A binder for this ferroxidase from Metschnikowiaceae had to cover a chemically mixed surface. The site was a stretch of beta sheet where a tryptophan and valines lay among serines and threonines, with prolines and charged side chains around them. Covering the greasy groups also meant taking water away from their polar neighbours.

The target sequence was: MSSLFRLVPRRLISGRTLVLSRRSLLLPLNSGRRLPRPTAIFVRSAVSTSGEHVEQLIDPLSDNEYSRAANTYLESLSDELEELAETFPQLDVELSSGVMTLSVGDLTYVINKQPPNKQIWLSSPISGPKRFDMIGGRWVTLRDGSALTDLLREELSAQLGDDVELPLEA

The starting design, a 70-residue minibinder that met the site with two helices, was: QDELESMLKEFLLFKKHFKEELKEMEEELKEYKEENKGDAEAVKKEYQAAIDFFYIVEKILFKKFKKKQQ

This is the structural model for those sequences.
Amino acid sequence: MSSLFRLVPRRLISGRTLVLSRRSLLLPLNSGRRLPRPTAIFVRSAVSTSGEHVEQLIDPLSDNEYSRAANTYLESLSDELEELAETFPQLDVELSSGVMTLSVGDLTYVINKQPPNKQIWLSSPISGPKRFDMIGGRWVTLRDGSALTDLLREELSAQLGDDVELPLEA
Amino acid sequence: QDELESMLKEFLLFKKHFKEELKEMEEELKEYKEENKGDAEAVKKEYQAAIDFFYIVEKILFKKFKKKQQ
Repeated sequence: MSSLFRLVPRRLISGRTLVLSRRSLLLPLNSGRRLPRPTAIFVRSAVSTSGEHVEQLIDPLSDNEYSRAANTYLESLSDELEELAETFPQLDVELSSGVMTLSVGDLTYVINKQPPNKQIWLSSPISGPKRFDMIGGRWVTLRDGSALTDLLREELSAQLGDDVELPLEA
Repeated sequence: QDELESMLKEFLLFKKHFKEELKEMEEELKEYKEENKGDAEAVKKEYQAAIDFFYIVEKILFKKFKKKQQ
């Protein structure tokens, strides 16, 4: 979920400098990047480079629609990873009770359903934790617009030393 | 080769990443409460879900770590 912050200008904080300029304008809070921002986990109002609130892009799903979409995705991903493991013996995938464990040699990915948030969450040993929303029929992190499948394809290709295909529709 | 040492490094890095993530979520939760805009209960549930996910991952990594010690 991308950052949705700063719907509210920080009149007390940002403006005081300010006014800096007399205009007491309340500047929209620009989220300062202290570090490579690993996430905008509660991303409710990520301001894109175009200044739009991207949370409005999240597909509205009922609980049943979410459950079917998430289960379908994880089952399809498991099938594709099992097929990939026939070529790359360092891959091992297990999907049980909505938790997928993908081993790549000594590295471990965990991908899990998150029904209360209608998300899928990832723990990547490379890029850390990420959260994905259903956007336009795909599981996408609002942090930078990346799709879960694309992230996995990129990281697996790098680790396996070969371009892998994960032909998933979502 | 020190496979156990490599797995320990992975585990410590995982814990570091999740601590950073939880800290970010705590900061976001504070901002949400200050704005008095949000449903603080929903944001709090999301934070608790992140903690639960952390423990799921930790348990999985520990299980793999124990297998390698055999």

All the structures and binding effects described here were predicted by computer, and none was measured in an experiment. Each step was made on the best design so far, called the parent sequence, and compared with it.

## Step 1: E46Y+A49G

Both changes fell in the binder's second helix. E46 lay against target N117 and W121 and formed a salt bridge with target R131, while A49 touched the same tryptophan. In terms of predicted binding, the pair was a setback, and it was dropped. The variant could not be placed reliably on the target. Losing the salt bridge or loosening the helix with glycine could each have hurt.

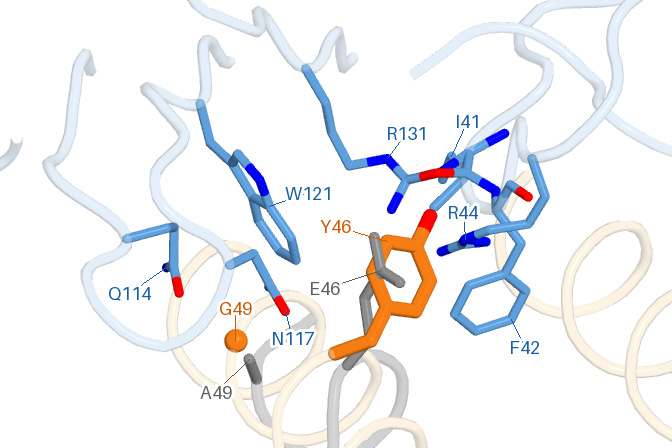
E46Y+A49G near target N117, W121 and R131, with old side chains in gray, new ones in orange and target residues in blue. Here and below, any dashes link polar atoms that lie close in one sampled model; only those that persist from model to model count as bonds in the text.

## Step 2: L61Y

Farther along that helix, L61 rested on target T108. The modelled interface with tyrosine was worse, so the parent sequence stayed. Y61 still met T108, but the binder shifted, gaining contacts with target D106, S123 and V99 while losing others with G128, P129 and V110. The larger ring may have been awkward to seat in this design.

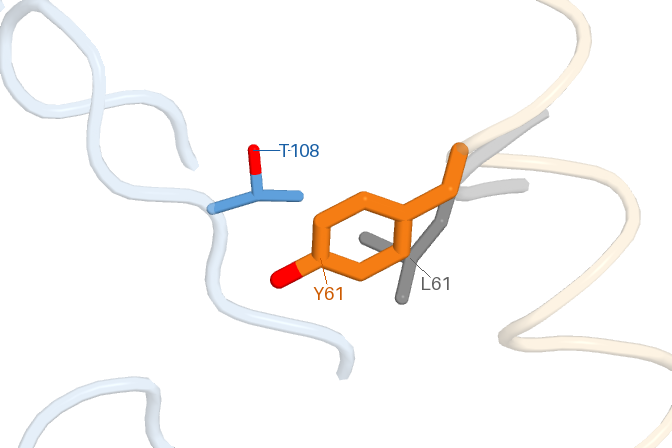
L61Y beside target T108.

## Step 3: L13K

In the first helix, L13 only grazed target P125. The lysine variant outperformed the parent sequence in the prediction and replaced it. The binder moved, and K13 donated a hydrogen bond to the backbone of P125. An exposed loop carbonyl probably suited an amine better than a hydrocarbon.

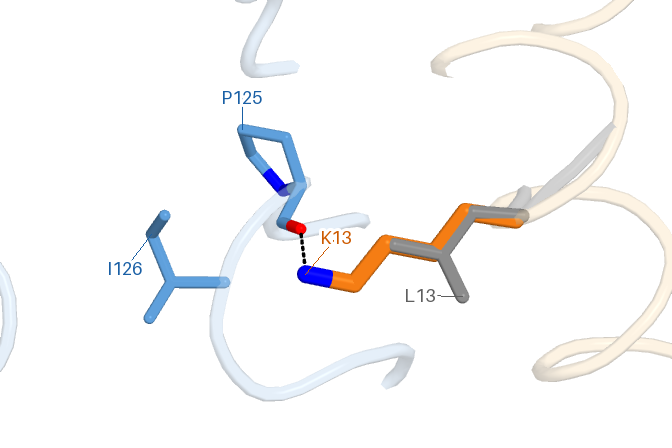
L13K beside target P125 and I126.

## Step 4: L61Y

The leucine on target T108 was again changed to tyrosine, now with binder K13 present. The computed association deteriorated sharply, and the change was discarded. Y61 kept the T108 contact, but binder K13 lost its hydrogen bond, and binder H17 and F18 left target G128 and P129, respectively. Extra bulk on one helix apparently disturbed the other.

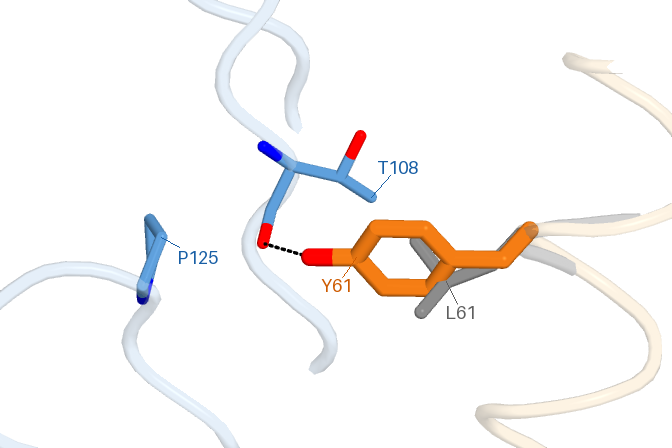
L61Y with target T108 and P125.

## Step 5: E24L

E24, in the first helix, formed a salt bridge with target R143. Introducing leucine increased the predicted affinity, and the change was kept. L24 leaned on R143, and in the adjusted pose binder F18 regained contact with target S123. Exposed salt bridges often earn little because water already satisfies both charges, so packing against the arginine may have been worth more.

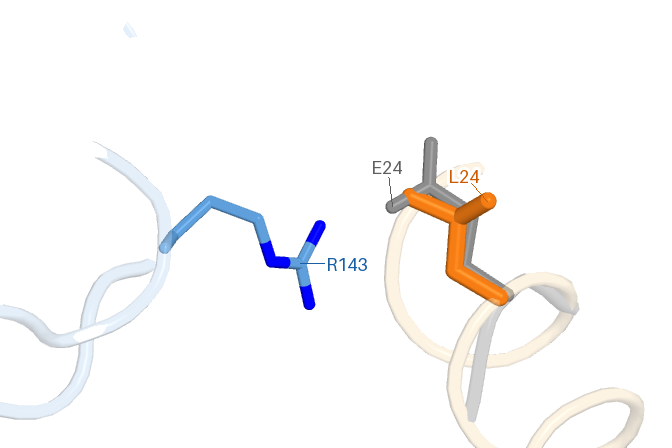
E24L beside target R143.

## Step 6: A49D+A50M

These two alanines in the second helix both touched target W121. According to the prediction, the variant bound better, and it became the parent sequence. D49 stayed on W121, while M50 reached across target W121, P129 and R131. The long, flexible methionine plausibly filled space that alanine left open, though neither change was tested alone.

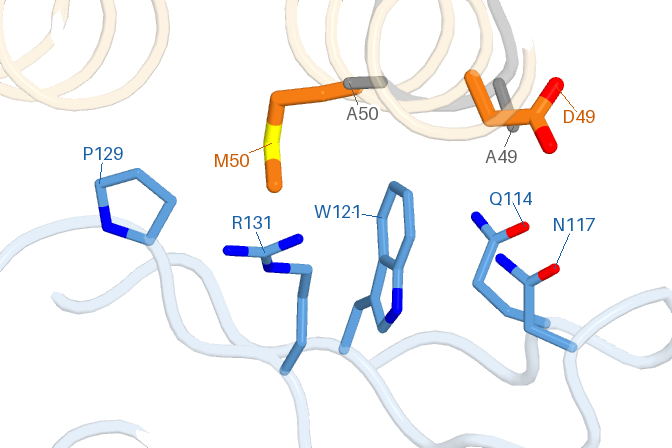
A49D+A50M near target W121, P129 and R131.

## Step 7: M50I+I60Y

In the second helix, M50 spanned target W121, P129 and R131, and I60 sat on target V110. For modelled binding, this pair was a large step backward and was not kept. No trustworthy pose emerged. The branched isoleucine may have lacked methionine's reach, or the tyrosine may have crowded the sheet.

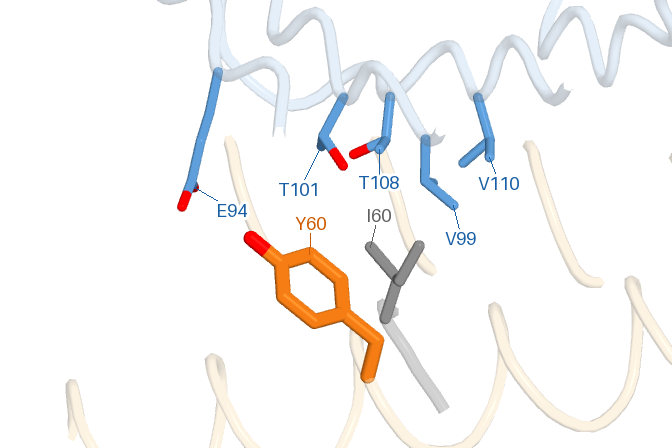
I60Y near target V99, T101, T108 and V110.

## Step 8: F18H

F18, in the first helix, pressed against target S123 and P129. The predicted interface with histidine was far worse, so phenylalanine stayed. H18 found no lasting partner, and binder M25 lost its contact with target R131. A smaller, more polar ring probably could not hold this part of the helix down.

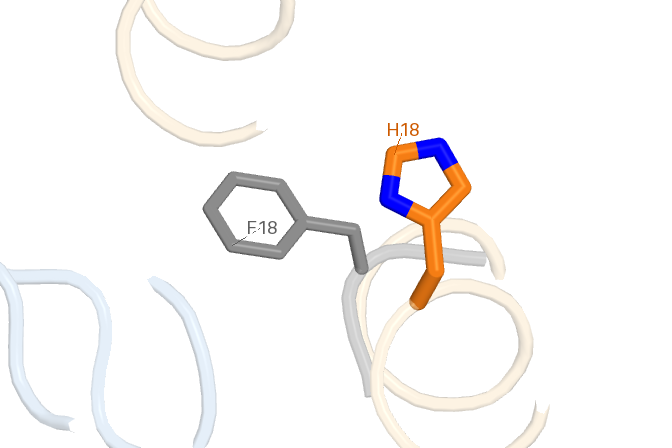
F18H, with no target residue close enough to be drawn.

## Step 9: Y32I

Y32, late in the first helix, had no consistent contact with the target. The isoleucine variant roughly matched the parent sequence in the prediction and was not adopted. I32 made no stable contact either, which probably explains the indifference.

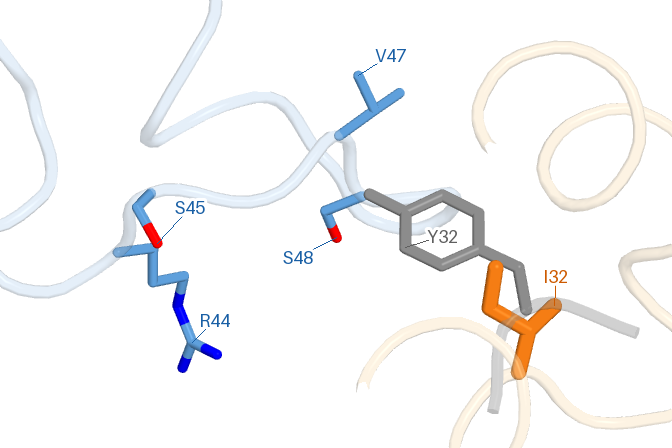
Y32I with target R44, S45, V47 and S48.

## Step 10: E46Q

This change removed the charge from binder E46, which touched target W121 and formed a salt bridge with target R131. The computed association seemed to hold, and the parent sequence was retained. Q46 kept the packing and hydrogen-bonded to target N117 and R131, suggesting that neutral polar contacts could stand in for the charge pair.

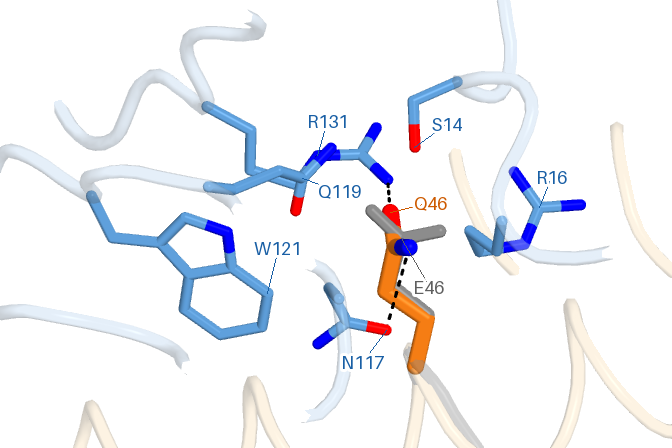
E46Q near target R16, N117, W121 and R131.

## Step 11: L24R

Binder L24 lay against target R143. Introducing arginine left the expected affinity about the same, and leucine stayed. R24 also packed against R143, despite the like charges. Since leucine and arginine did about equally well, side-chain contact seemed to matter more here than charge pairing.

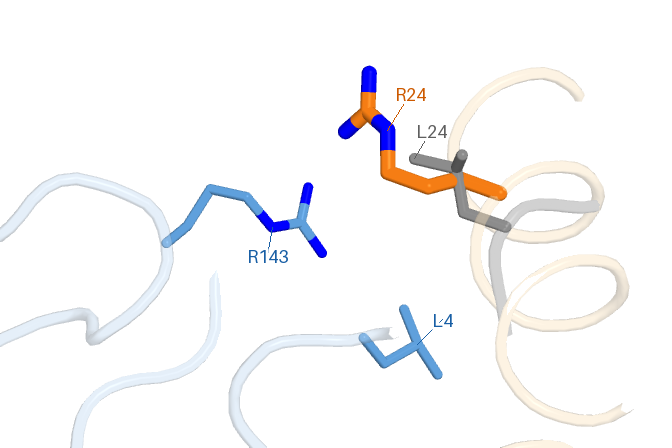
L24R with target L4 and R143.

## Step 12: Y32A+L61Y

Binder Y32 had no regular partner on the target, and binder L61 still rested on target T108. The double variant was predicted to bind better than the parent sequence, and both changes were carried forward. A32 made no steady contact, Y61 stayed on T108, and binder E10 lost its hydrogen bonds to that threonine.

These contacts did not explain the gain. L61Y had hurt twice, but the binder had since changed at positions 24, 49 and 50, so the reversal could not be credited to Y32A alone.

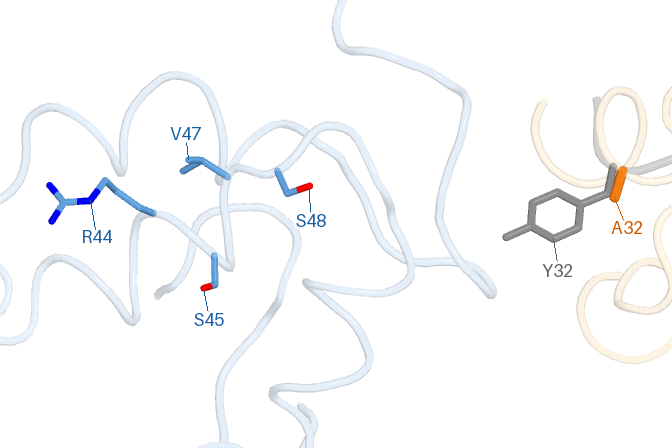
Y32A with target R44, S45, V47 and S48.

## Step 13: F14N+L24K

In the first helix, F14 brushed target S123, and L24 now only skimmed target R143. In terms of predicted binding, the pair was a heavy loss and was rejected. N14 hydrogen-bonded to S123, but K24 had no stable contact, and binder E46 lost its packing on target W121 and R131. The new bond apparently could not make up for the shifted pose, which either change might have caused.

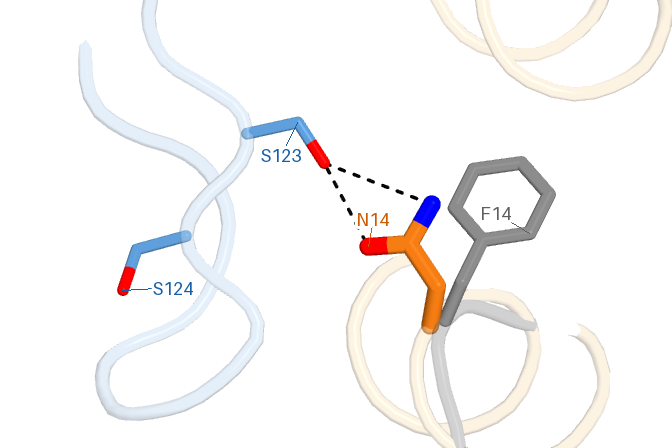
F14N beside target S123 and S124.

## Step 14: H17A+V43N

H17, in the first helix, hydrogen-bonded to the backbone of target P125 and lay on target G128. V43, in the second, had no persistent target contact. The modelled interface was far worse with these changes, and neither was kept. With no dependable pose, the loss of histidine's hold on the loop was only one possible cause.

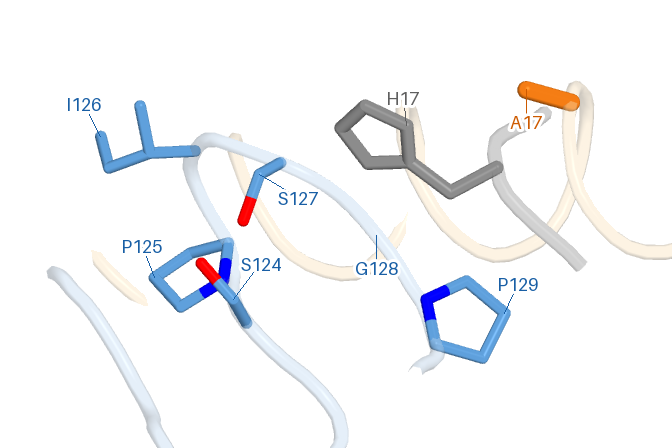
H17A beside the target segment from S124 to P129.

## Step 15: V43N

Binder V43, with no steady partner on the target, was next changed alone. The variant fell far short of the parent sequence in the prediction and was dropped. It again could not be placed reliably, and the contacts offered no explanation. Asparagine, polar and a poor helix former, may have unsettled the binder's own fold. Because V43N was so damaging alone, the cost of H17A remained unknown.

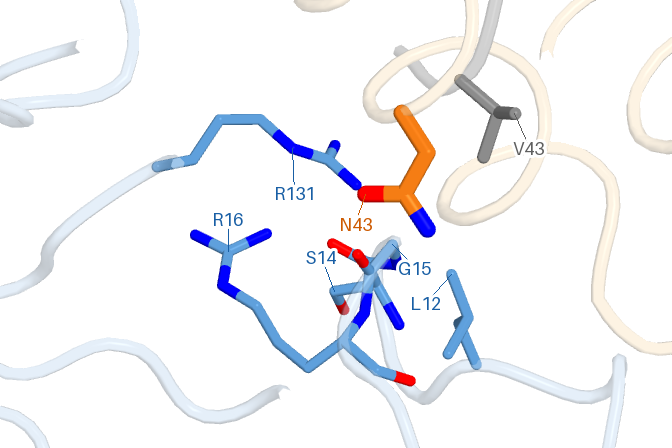
V43N near target S14, R16 and R131.

## Step 16: E3S+Q69A

E3 and Q69 sat at opposite ends of the binder chain, neither in regular contact with the target. The predicted association was essentially unchanged, and the parent sequence stood. S3 just reached target D106 and A69 stayed free, so both positions were probably peripheral.

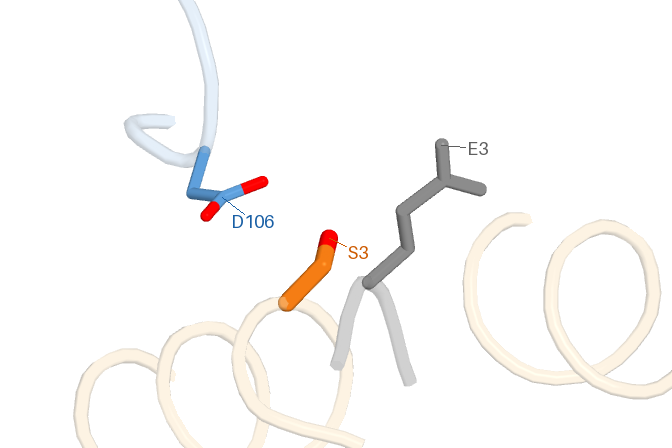
E3S beside target D106.

## The final design

The best design came from step 12 and carried L13K+E24L+Y32A+A49D+A50M+L61Y. It was predicted to bind far better than the start, with a confidently modelled interface.

Its sequence was: QDELESMLKEFLKFKKHFKEELKLMEEELKEAKEENKGDAEAVKKEYQDMIDFFYIVEKIYFKKFKKKQQ

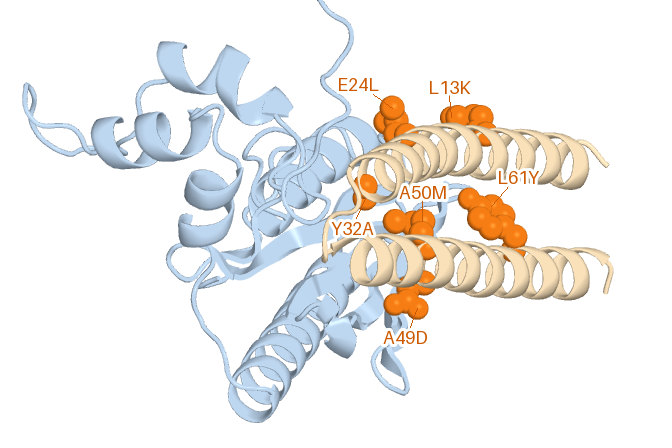
The final complex, with the target in pale blue, the binder in pale orange and side chains that differ from the start as orange spheres.

## What this target wants

The predictions favored a nonpolar core across the sheet. Binder F18 covered target S123 and P129, and binder M50, which arrived together with D49, spanned target W121, P129 and R131. Binder F53 lay on the strands around target W121, and binder V57 and I60 covered target V110, although none of these three was tested alone.

Around that core, they favored hydrogen-bonding side chains. Lysine at binder position 13 helped when it reached the backbone of target P125, though binder H17 made the bond to that backbone in the final model. Position 46 accepted glutamate or glutamine against target R131. Opposite charge was not always preferred, since leucine at position 24 beat glutamate beside target R143, and arginine did about as well as leucine.

The clearest changes to avoid were F18H and V43N, each of which made a nonpolar position polar. The pairs E46Y+A49G, M50I+I60Y and F14N+L24K were also disfavored. Tyrosine at binder position 61 hurt predicted binding in two early designs and was favored only alongside Y32A in a later one, so it should be judged within the sequence that carries it.